The binder covers a patch of helix, strand and loop on a YhcH/YjgK/YiaL family protein from Desulfovibrionales, where leucines, phenylalanines and prolines lie among polar and charged side chains.

Target sequence: MILDALANWQLYSTRPAWKQAFAWLQTITPETALGEHAIAGEGLRERDIYAILFDFETKNLLDTTLEAHRVYADIHVPLPAPMGGPEVQARFALEELDEKEPYAAAKDATFFLHPERFNALFTLHPGQFALYLPTDAHLSQCKTTPAPQSLRKVVVKVRAELLLP

The starting design is a helical minibinder of 79 residues: MDFSGVFLSPLVLVLYFLLLEKGFSEDEARELVRRADEVAIESDDMVEAFKSVYRDAAGLDDEEARDEFERRLERRLRR

Folding the sequences together gives this model.
Amino acid sequence: MILDALANWQLYSTRPAWKQAFAWLQTITPETALGEHAIAGEGLRERDIYAILFDFETKNLLDTTLEAHRVYADIHVPLPAPMGGPEVQARFALEELDEKEPYAAAKDATFFLHPERFNALFTLHPGQFALYLPTDAHLSQCKTTPAPQSLRKVVVKVRAELLLP
Amino acid sequence: MDFSGVFLSPLVLVLYFLLLEKGFSEDEARELVRRADEVAIESDDMVEAFKSVYRDAAGLDDEEARDEFERRLERRLRR
């Protein structure tokens, strides 16, 4: 798991997939279409990297989905105001959690019950990114205030084998 | 203890697990947490909003609810 400023992305890897993910992230504008975006690059296969740009309504912590992936790593990047804003996220080791639903290959996700202890609960702000590897169970889209907000973010999906040693 | 500036998420967790301990189902506890969010929207004091929902749901007086809720909240904030 990494949580850092977008500007610091170069500190963590020189791998082509990492560079291409962050190069694409720099192309996002207010006019970028919602939905899936294929991210191409030299030496990359179809769906090695793709992004999902979407709107969500922030939700109560207990209404969030707690999940982990097996094939893809996640890079979460909130858009700035007025379209986006901060959200609460949390990270867990897989060993801390009880399964709610087993791994579903169609979704690339295992779903977990919310635990009693939250050791890594934080706010992800515009100008930051969070990386979740397959060993990082996580929840997101959690509201920072009692009133729900409509926010925009992008999640870049990178085949984890392209980021791991 | 002064709980001014407490974030929303610790309040959600305290309320939820106290309600489960009182014998509420997960669904009932989640719905009461959502009600506490609604009360907190109308209030300048999120801590009081969450305590009041706990007090009413658990059938406690003000002192009992304060003691139980604030003891649990203090314990979470020390982590």

The binder's first helix lies against target L61, L62, F118 and L121, while its second runs from target N60 and D63 to the loop spanning target K143 to A147. All structures and all gains or losses in binding here come from computation, with no experiment to confirm them. Each round mutates the working design, meaning the best binder so far.

## Round 1

Q: Binder F17, in the first helix, rests against target E116, which binder R76 grazes from the fourth. What follows from F to N at position 17 with R to A at position 76?

A: The modelled interface deteriorates, and the starting design stays. No reliable pose emerges. Losing the aromatic ring may cost packing, but the two mutations cannot be judged separately.

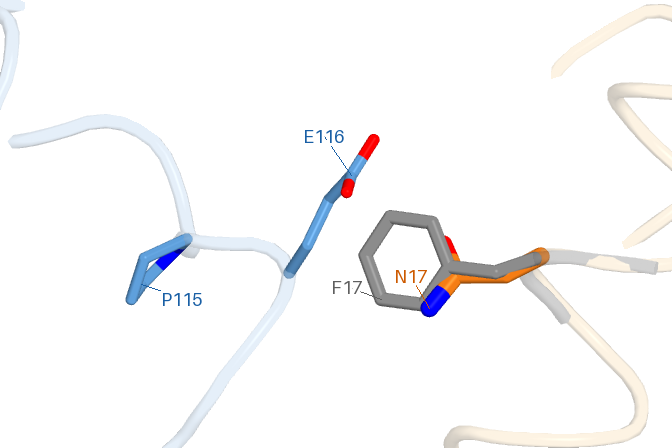
F to N at position 17 near target P115 and E116, with the old side chain gray, the new one orange and target residues blue. Here and below, any dashes link polar atoms that lie close in one sampled model; the description keeps to bonds found in a majority of the models.

## Round 2

Q: Binder P10, in the first helix, has no lasting target contact. Binder D37, in the second, hydrogen-bonds to target N60 and forms a salt bridge with target K143. How does P to E at position 10 fare alongside D to E at position 37?

A: The pair is computed to be favorable, and both enter the working design. Binder E10 meets target L121, binder E37 keeps both polar links and adds packing against target N60, and binder F7 reaches target F122. Either mutation could be responsible.

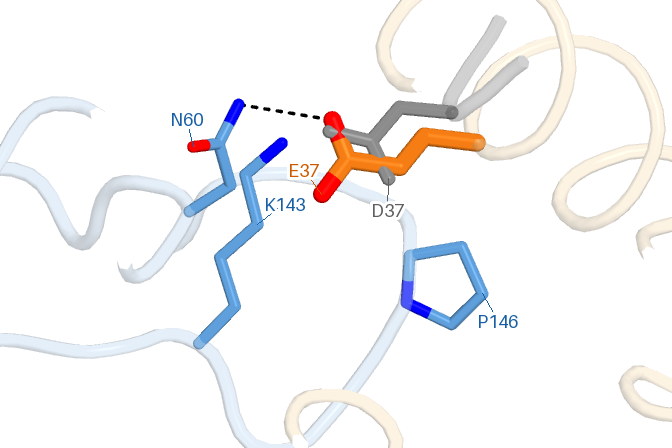
D to E at position 37, with target N60, K143 and P146.

## Round 3

Q: Binder R76 only brushes target E116 and F118. What does R to K at position 76 do?

A: Predicted binding is essentially unchanged, so arginine stays. The lysine hydrogen-bonds to the backbone of target E116, binder F7 meets target V88, and binder R30 forms a salt bridge with target D63. These added contacts bring no evident benefit.

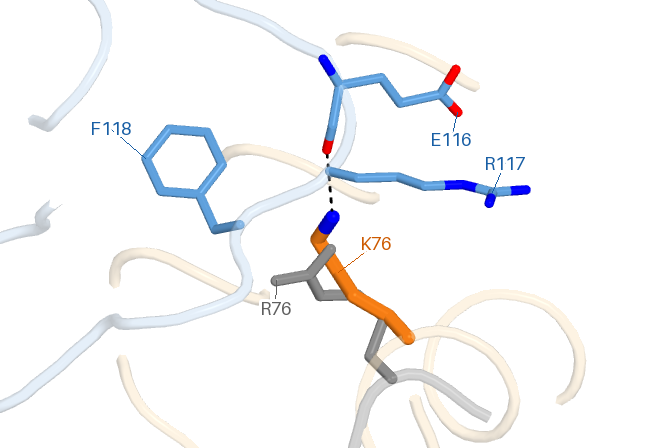
R to K at position 76, with target E116, R117 and F118.

## Round 4

Q: Binder E37 engages target N60 and K143. Does shortening it again, E to D at position 37, matter?

A: The calculation finds little difference, and E37 remains. Aspartate keeps the hydrogen bond and salt bridge but gives up packing on target N60, which binder V12 now touches. Since this variant differs from the start only by binder E10, the gain in round 2 probably came from replacing the proline.

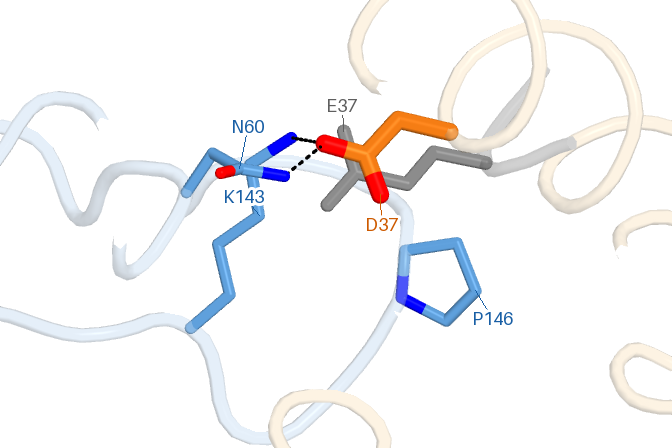
E to D at position 37, with target N60, K143 and P146.

## Round 5

Q: Binder I41, in the second helix, lies against target P146 and A147. What comes of I to F at position 41?

A: It is strongly disfavored by the calculation and is dropped. The binder cannot be placed with confidence, so the reason is uncertain, but a rigid ring may be too bulky beside this loop.

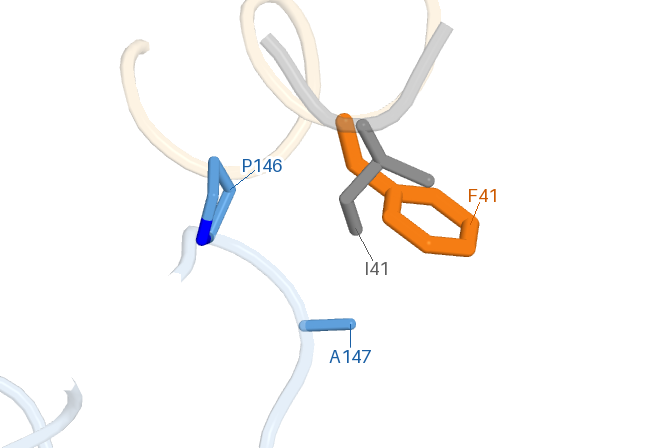
I to F at position 41, with target P146 and A147.

## Round 6

Q: Binder E37 hydrogen-bonds to target N60 and pairs with target K143. What about E to N at position 37?

A: The variant is predicted to bind more weakly and is set aside, with no dependable pose to inspect. Similarly sized aspartate is tolerated, which suggests that the missing ingredient is negative charge facing the target's lysine.

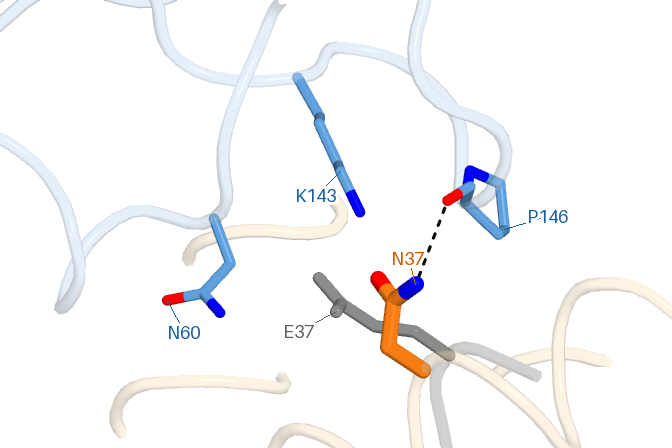
E to N at position 37, with target N60, K143 and P146.

## Round 7

Q: R79, at the binder's tail, makes only glancing contact with target N119. What is the effect of R to F at position 79?

A: The modelled interface holds level, and arginine is retained. Phenylalanine finds no stable partner, so this chain end probably contributes little.

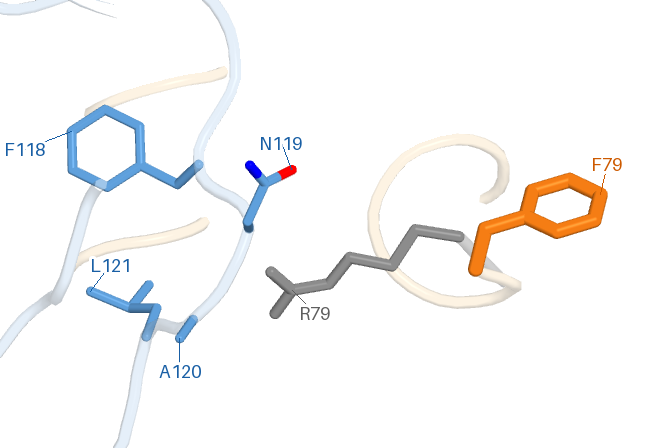
R to F at position 79, with target F118, N119, A120 and L121.

## Round 8

Q: Binder A40, in the second helix, sits against target P146. How does A to V at position 40 fare?

A: It underperforms by a wide margin in silico, so alanine stays. No trustworthy pose is found. Valine's branched side chain may crowd the proline where a methyl group fits, and it also suits a helix less well.

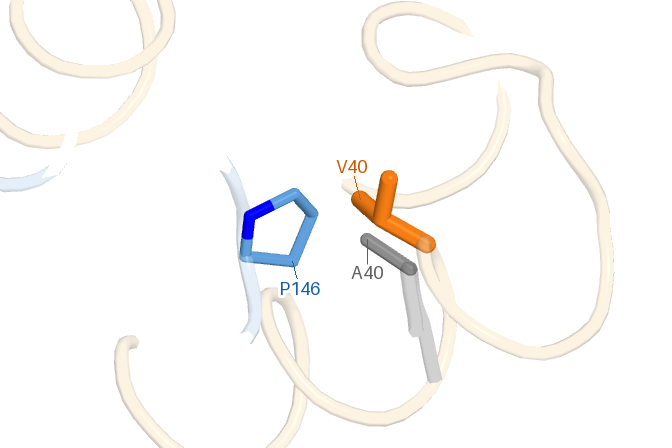
A to V at position 40, with target P146.

## Round 9

Q: Binder R34, in the second helix, forms a salt bridge with target D63. What happens with R to H at position 34?

A: The mutation is computed to be roughly neutral and is not adopted. Histidine hydrogen-bonds to target N60 and D63, plausibly making up for the lost ion pair.

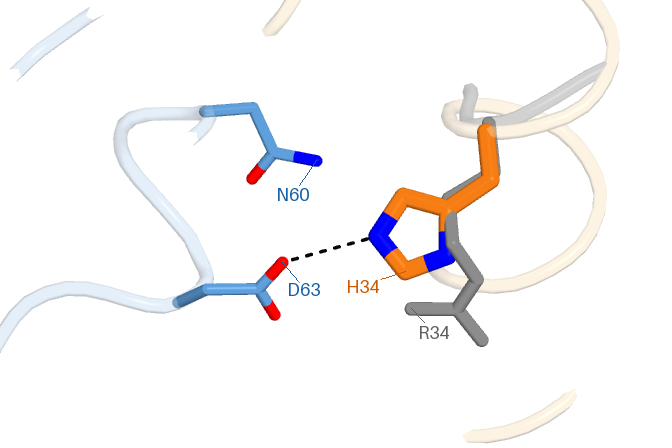
R to H at position 34, with target N60 and D63.

## Round 10

Q: Binder F7, in the loop before the first helix, contacts target L121 and F122. What does F to L at position 7 bring?

A: The variant is predicted to bind much more tightly and becomes the working design. Leucine keeps target L121 and loses target F122, so the contacts alone do not explain the gain. A smaller nonpolar side chain may settle more easily against this strand.

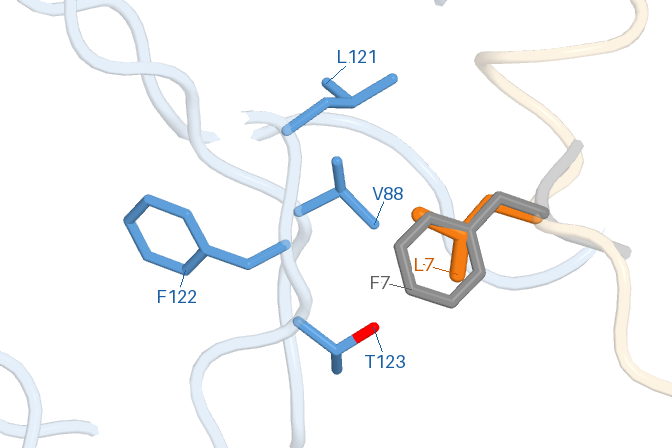
F to L at position 7, with target V88, L121, F122 and T123.

## Round 11

Q: Binder I41 covers target P146 and A147. How does I to W at position 41 turn out?

A: The modelled interface deteriorates sharply, and isoleucine stays. Tryptophan touches target A147 and P148 but leaves target P146. As with phenylalanine, the likely problem is an aromatic ring that cannot fit where isoleucine does.

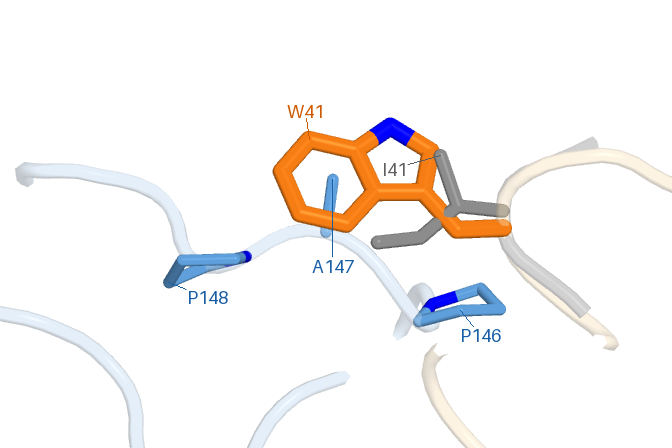
I to W at position 41, with target P146, A147 and P148.

## Round 12

Q: Binder V12, in the first helix, leans on target L62. What results from V to A at position 12?

A: The calculation disfavors it, so valine is kept. Alanine scarcely reaches target L62, and binder R30 also loses its packing there. The target's leucine is probably left less well buried.

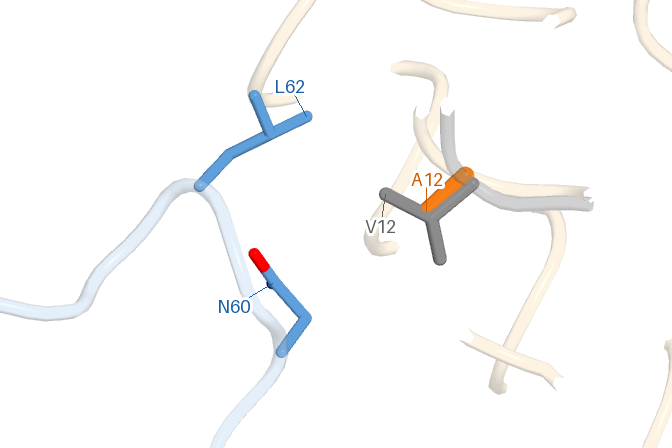
V to A at position 12, with target N60 and L62.

## Round 13

Q: Binder L13, in the first helix, contacts target L61 and F118, while binder I41 contacts target P146 and A147. What follows from L to A at position 13 with I to E at position 41?

A: The pair is computed to be unfavorable and is discarded. Alanine loses target L61, while glutamate keeps both loop contacts. Binder S9 leaves target L121 and binder E37 loses its hydrogen bond to target N60, although binder F17 gains target F118 and binder R30 pairs with target D63. Reduced nonpolar burial is a plausible cause, but neither mutation is isolated.

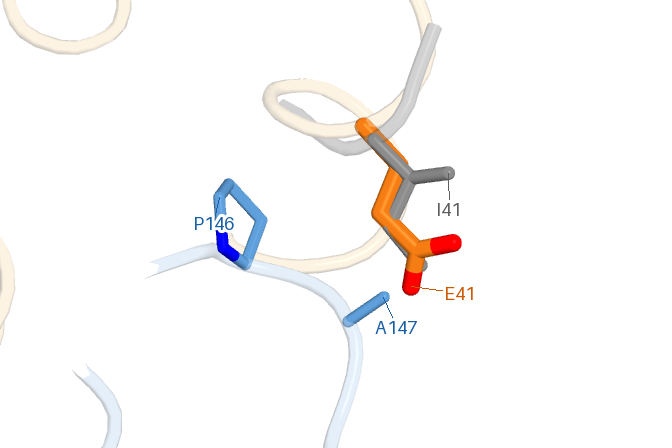
I to E at position 41, with target P146 and A147.

## Round 14

Q: Binder M46 reaches target P146 from the third helix. What does M to D at position 46 do?

A: It performs about equally in silico, and methionine remains. Aspartate still touches target P146, as binder L8 now does too. The position apparently does not require a long nonpolar side chain.

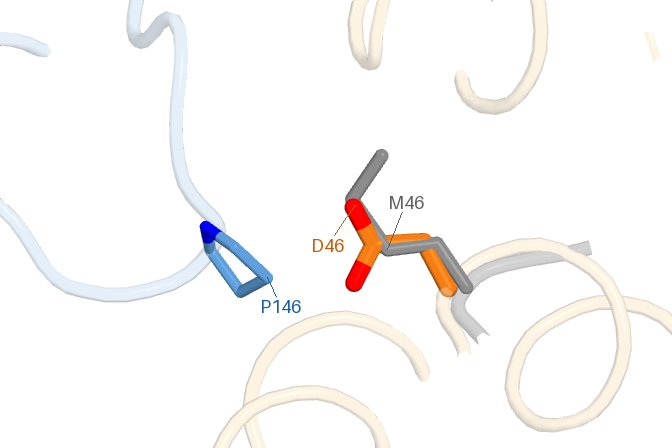
M to D at position 46, with target P146.

## Round 15

Q: The methyl group of binder A40 meets target P146. What about A to F at position 40?

A: This variant is predicted to bind far more weakly and is dropped. The ring touches target P146, but binder E37, I41 and M46 lose packing on target N60, A147 and P146, respectively. New contacts from binder V12 to target N60 and binder R30 to target D63 do not compensate. Together with the valine result, this suggests that extra bulk pushes the binder off the loop.

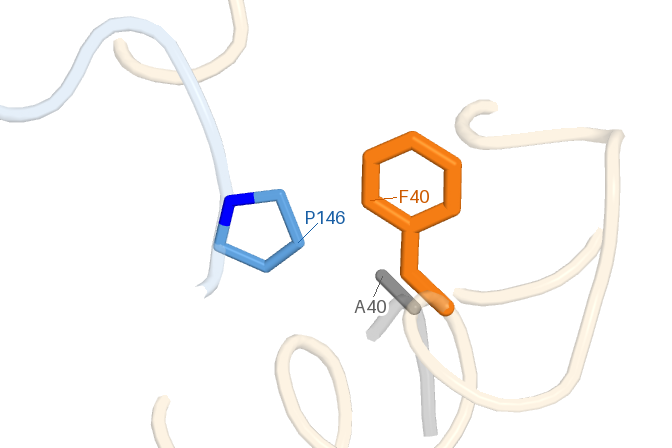
A to F at position 40, with target P146.

## Round 16

Q: Binder I41 and M46 both touch target P146, and the isoleucine also touches target A147. How does I to R at position 41 fare with M to P at position 46?

A: The combination underperforms in silico, and neither mutation is kept. Arginine retains the loop contacts but brings positive charge near target K143. The new proline has no persistent contact, while binder L8 gains target P146. Charge repulsion, a disturbed third helix or both could be responsible.

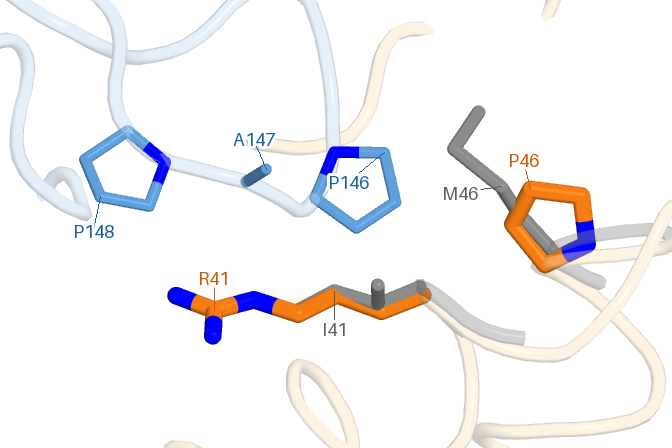
I to R at position 41 and M to P at position 46, with target P146, A147 and P148.

## Round 17

Q: The ring of binder F17 lies against target E116. What comes of F to Y at position 17?

A: The modelled interface improves, and tyrosine joins the working design. It keeps the packing and hydrogen-bonds to the backbone of target P115, while binder V12 gains target N60. The added hydroxyl probably helps by anchoring the ring to a backbone carbonyl.

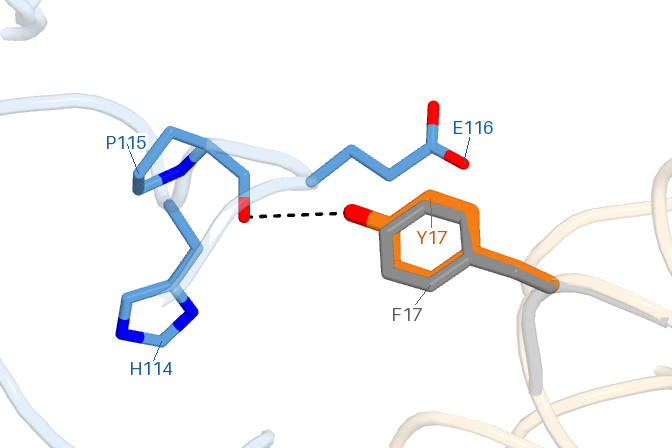
F to Y at position 17, with target H114, P115 and E116.

## Round 18

Q: Binder L13 rests on target L61 and F118. What is the effect of L to I at position 13?

A: The mutation is disfavored by the calculation, so leucine stays. Isoleucine keeps both partners, and binder R76 gains a hydrogen bond to the backbone of target F118. The contacts do not account for the loss, though branching closer to the backbone may fit less comfortably.

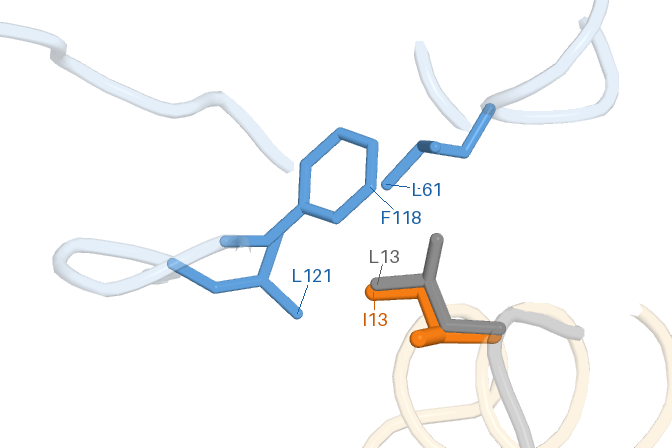
L to I at position 13, with target L61, F118 and L121.

## What this target wants

The best design overall comes from round 17 and carries F to L at position 7, P to E at position 10, F to Y at position 17 and D to E at position 37. It is predicted to bind much more tightly than the start, with a confidently modelled interface.

Final sequence: MDFSGVLLSELVLVLYYLLLEKGFSEDEARELVRRAEEVAIESDDMVEAFKSVYRDAAGLDDEEARDEFERRLERRLRR

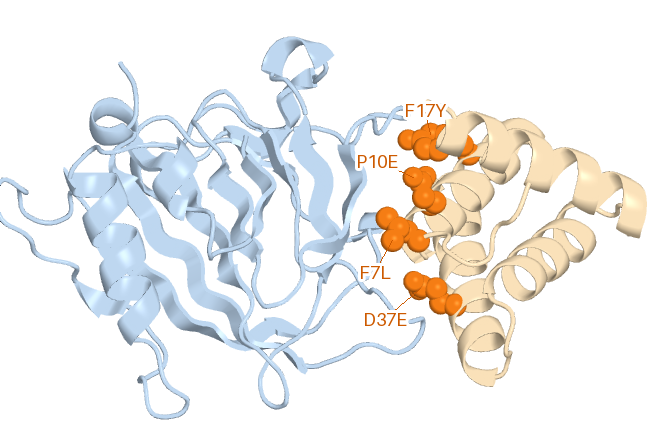
The final complex, with the target pale blue, the binder pale orange and side chains that differ from the start as orange spheres.

In and around the binder's first helix, the predictions favor closely fitted nonpolar side chains: leucine at position 7 against target L121, valine over alanine at position 12 against target L62, and leucine over isoleucine at position 13 against target L61 and F118. Glutamate appears preferable to proline at position 10, and tyrosine at position 17 combines packing with a hydrogen bond to the target's backbone.

On the second helix, they favor an acid of either length at position 37 facing target K143, with alanine at position 40 and isoleucine at position 41 against target P146. Binder positions 34, 46, 76 and 79 each tolerate the single substitution tried. The calculations argue against neutralizing position 37, and most strongly against enlarging position 40 or placing an aromatic ring at position 41, where the target's loop seems to leave little room.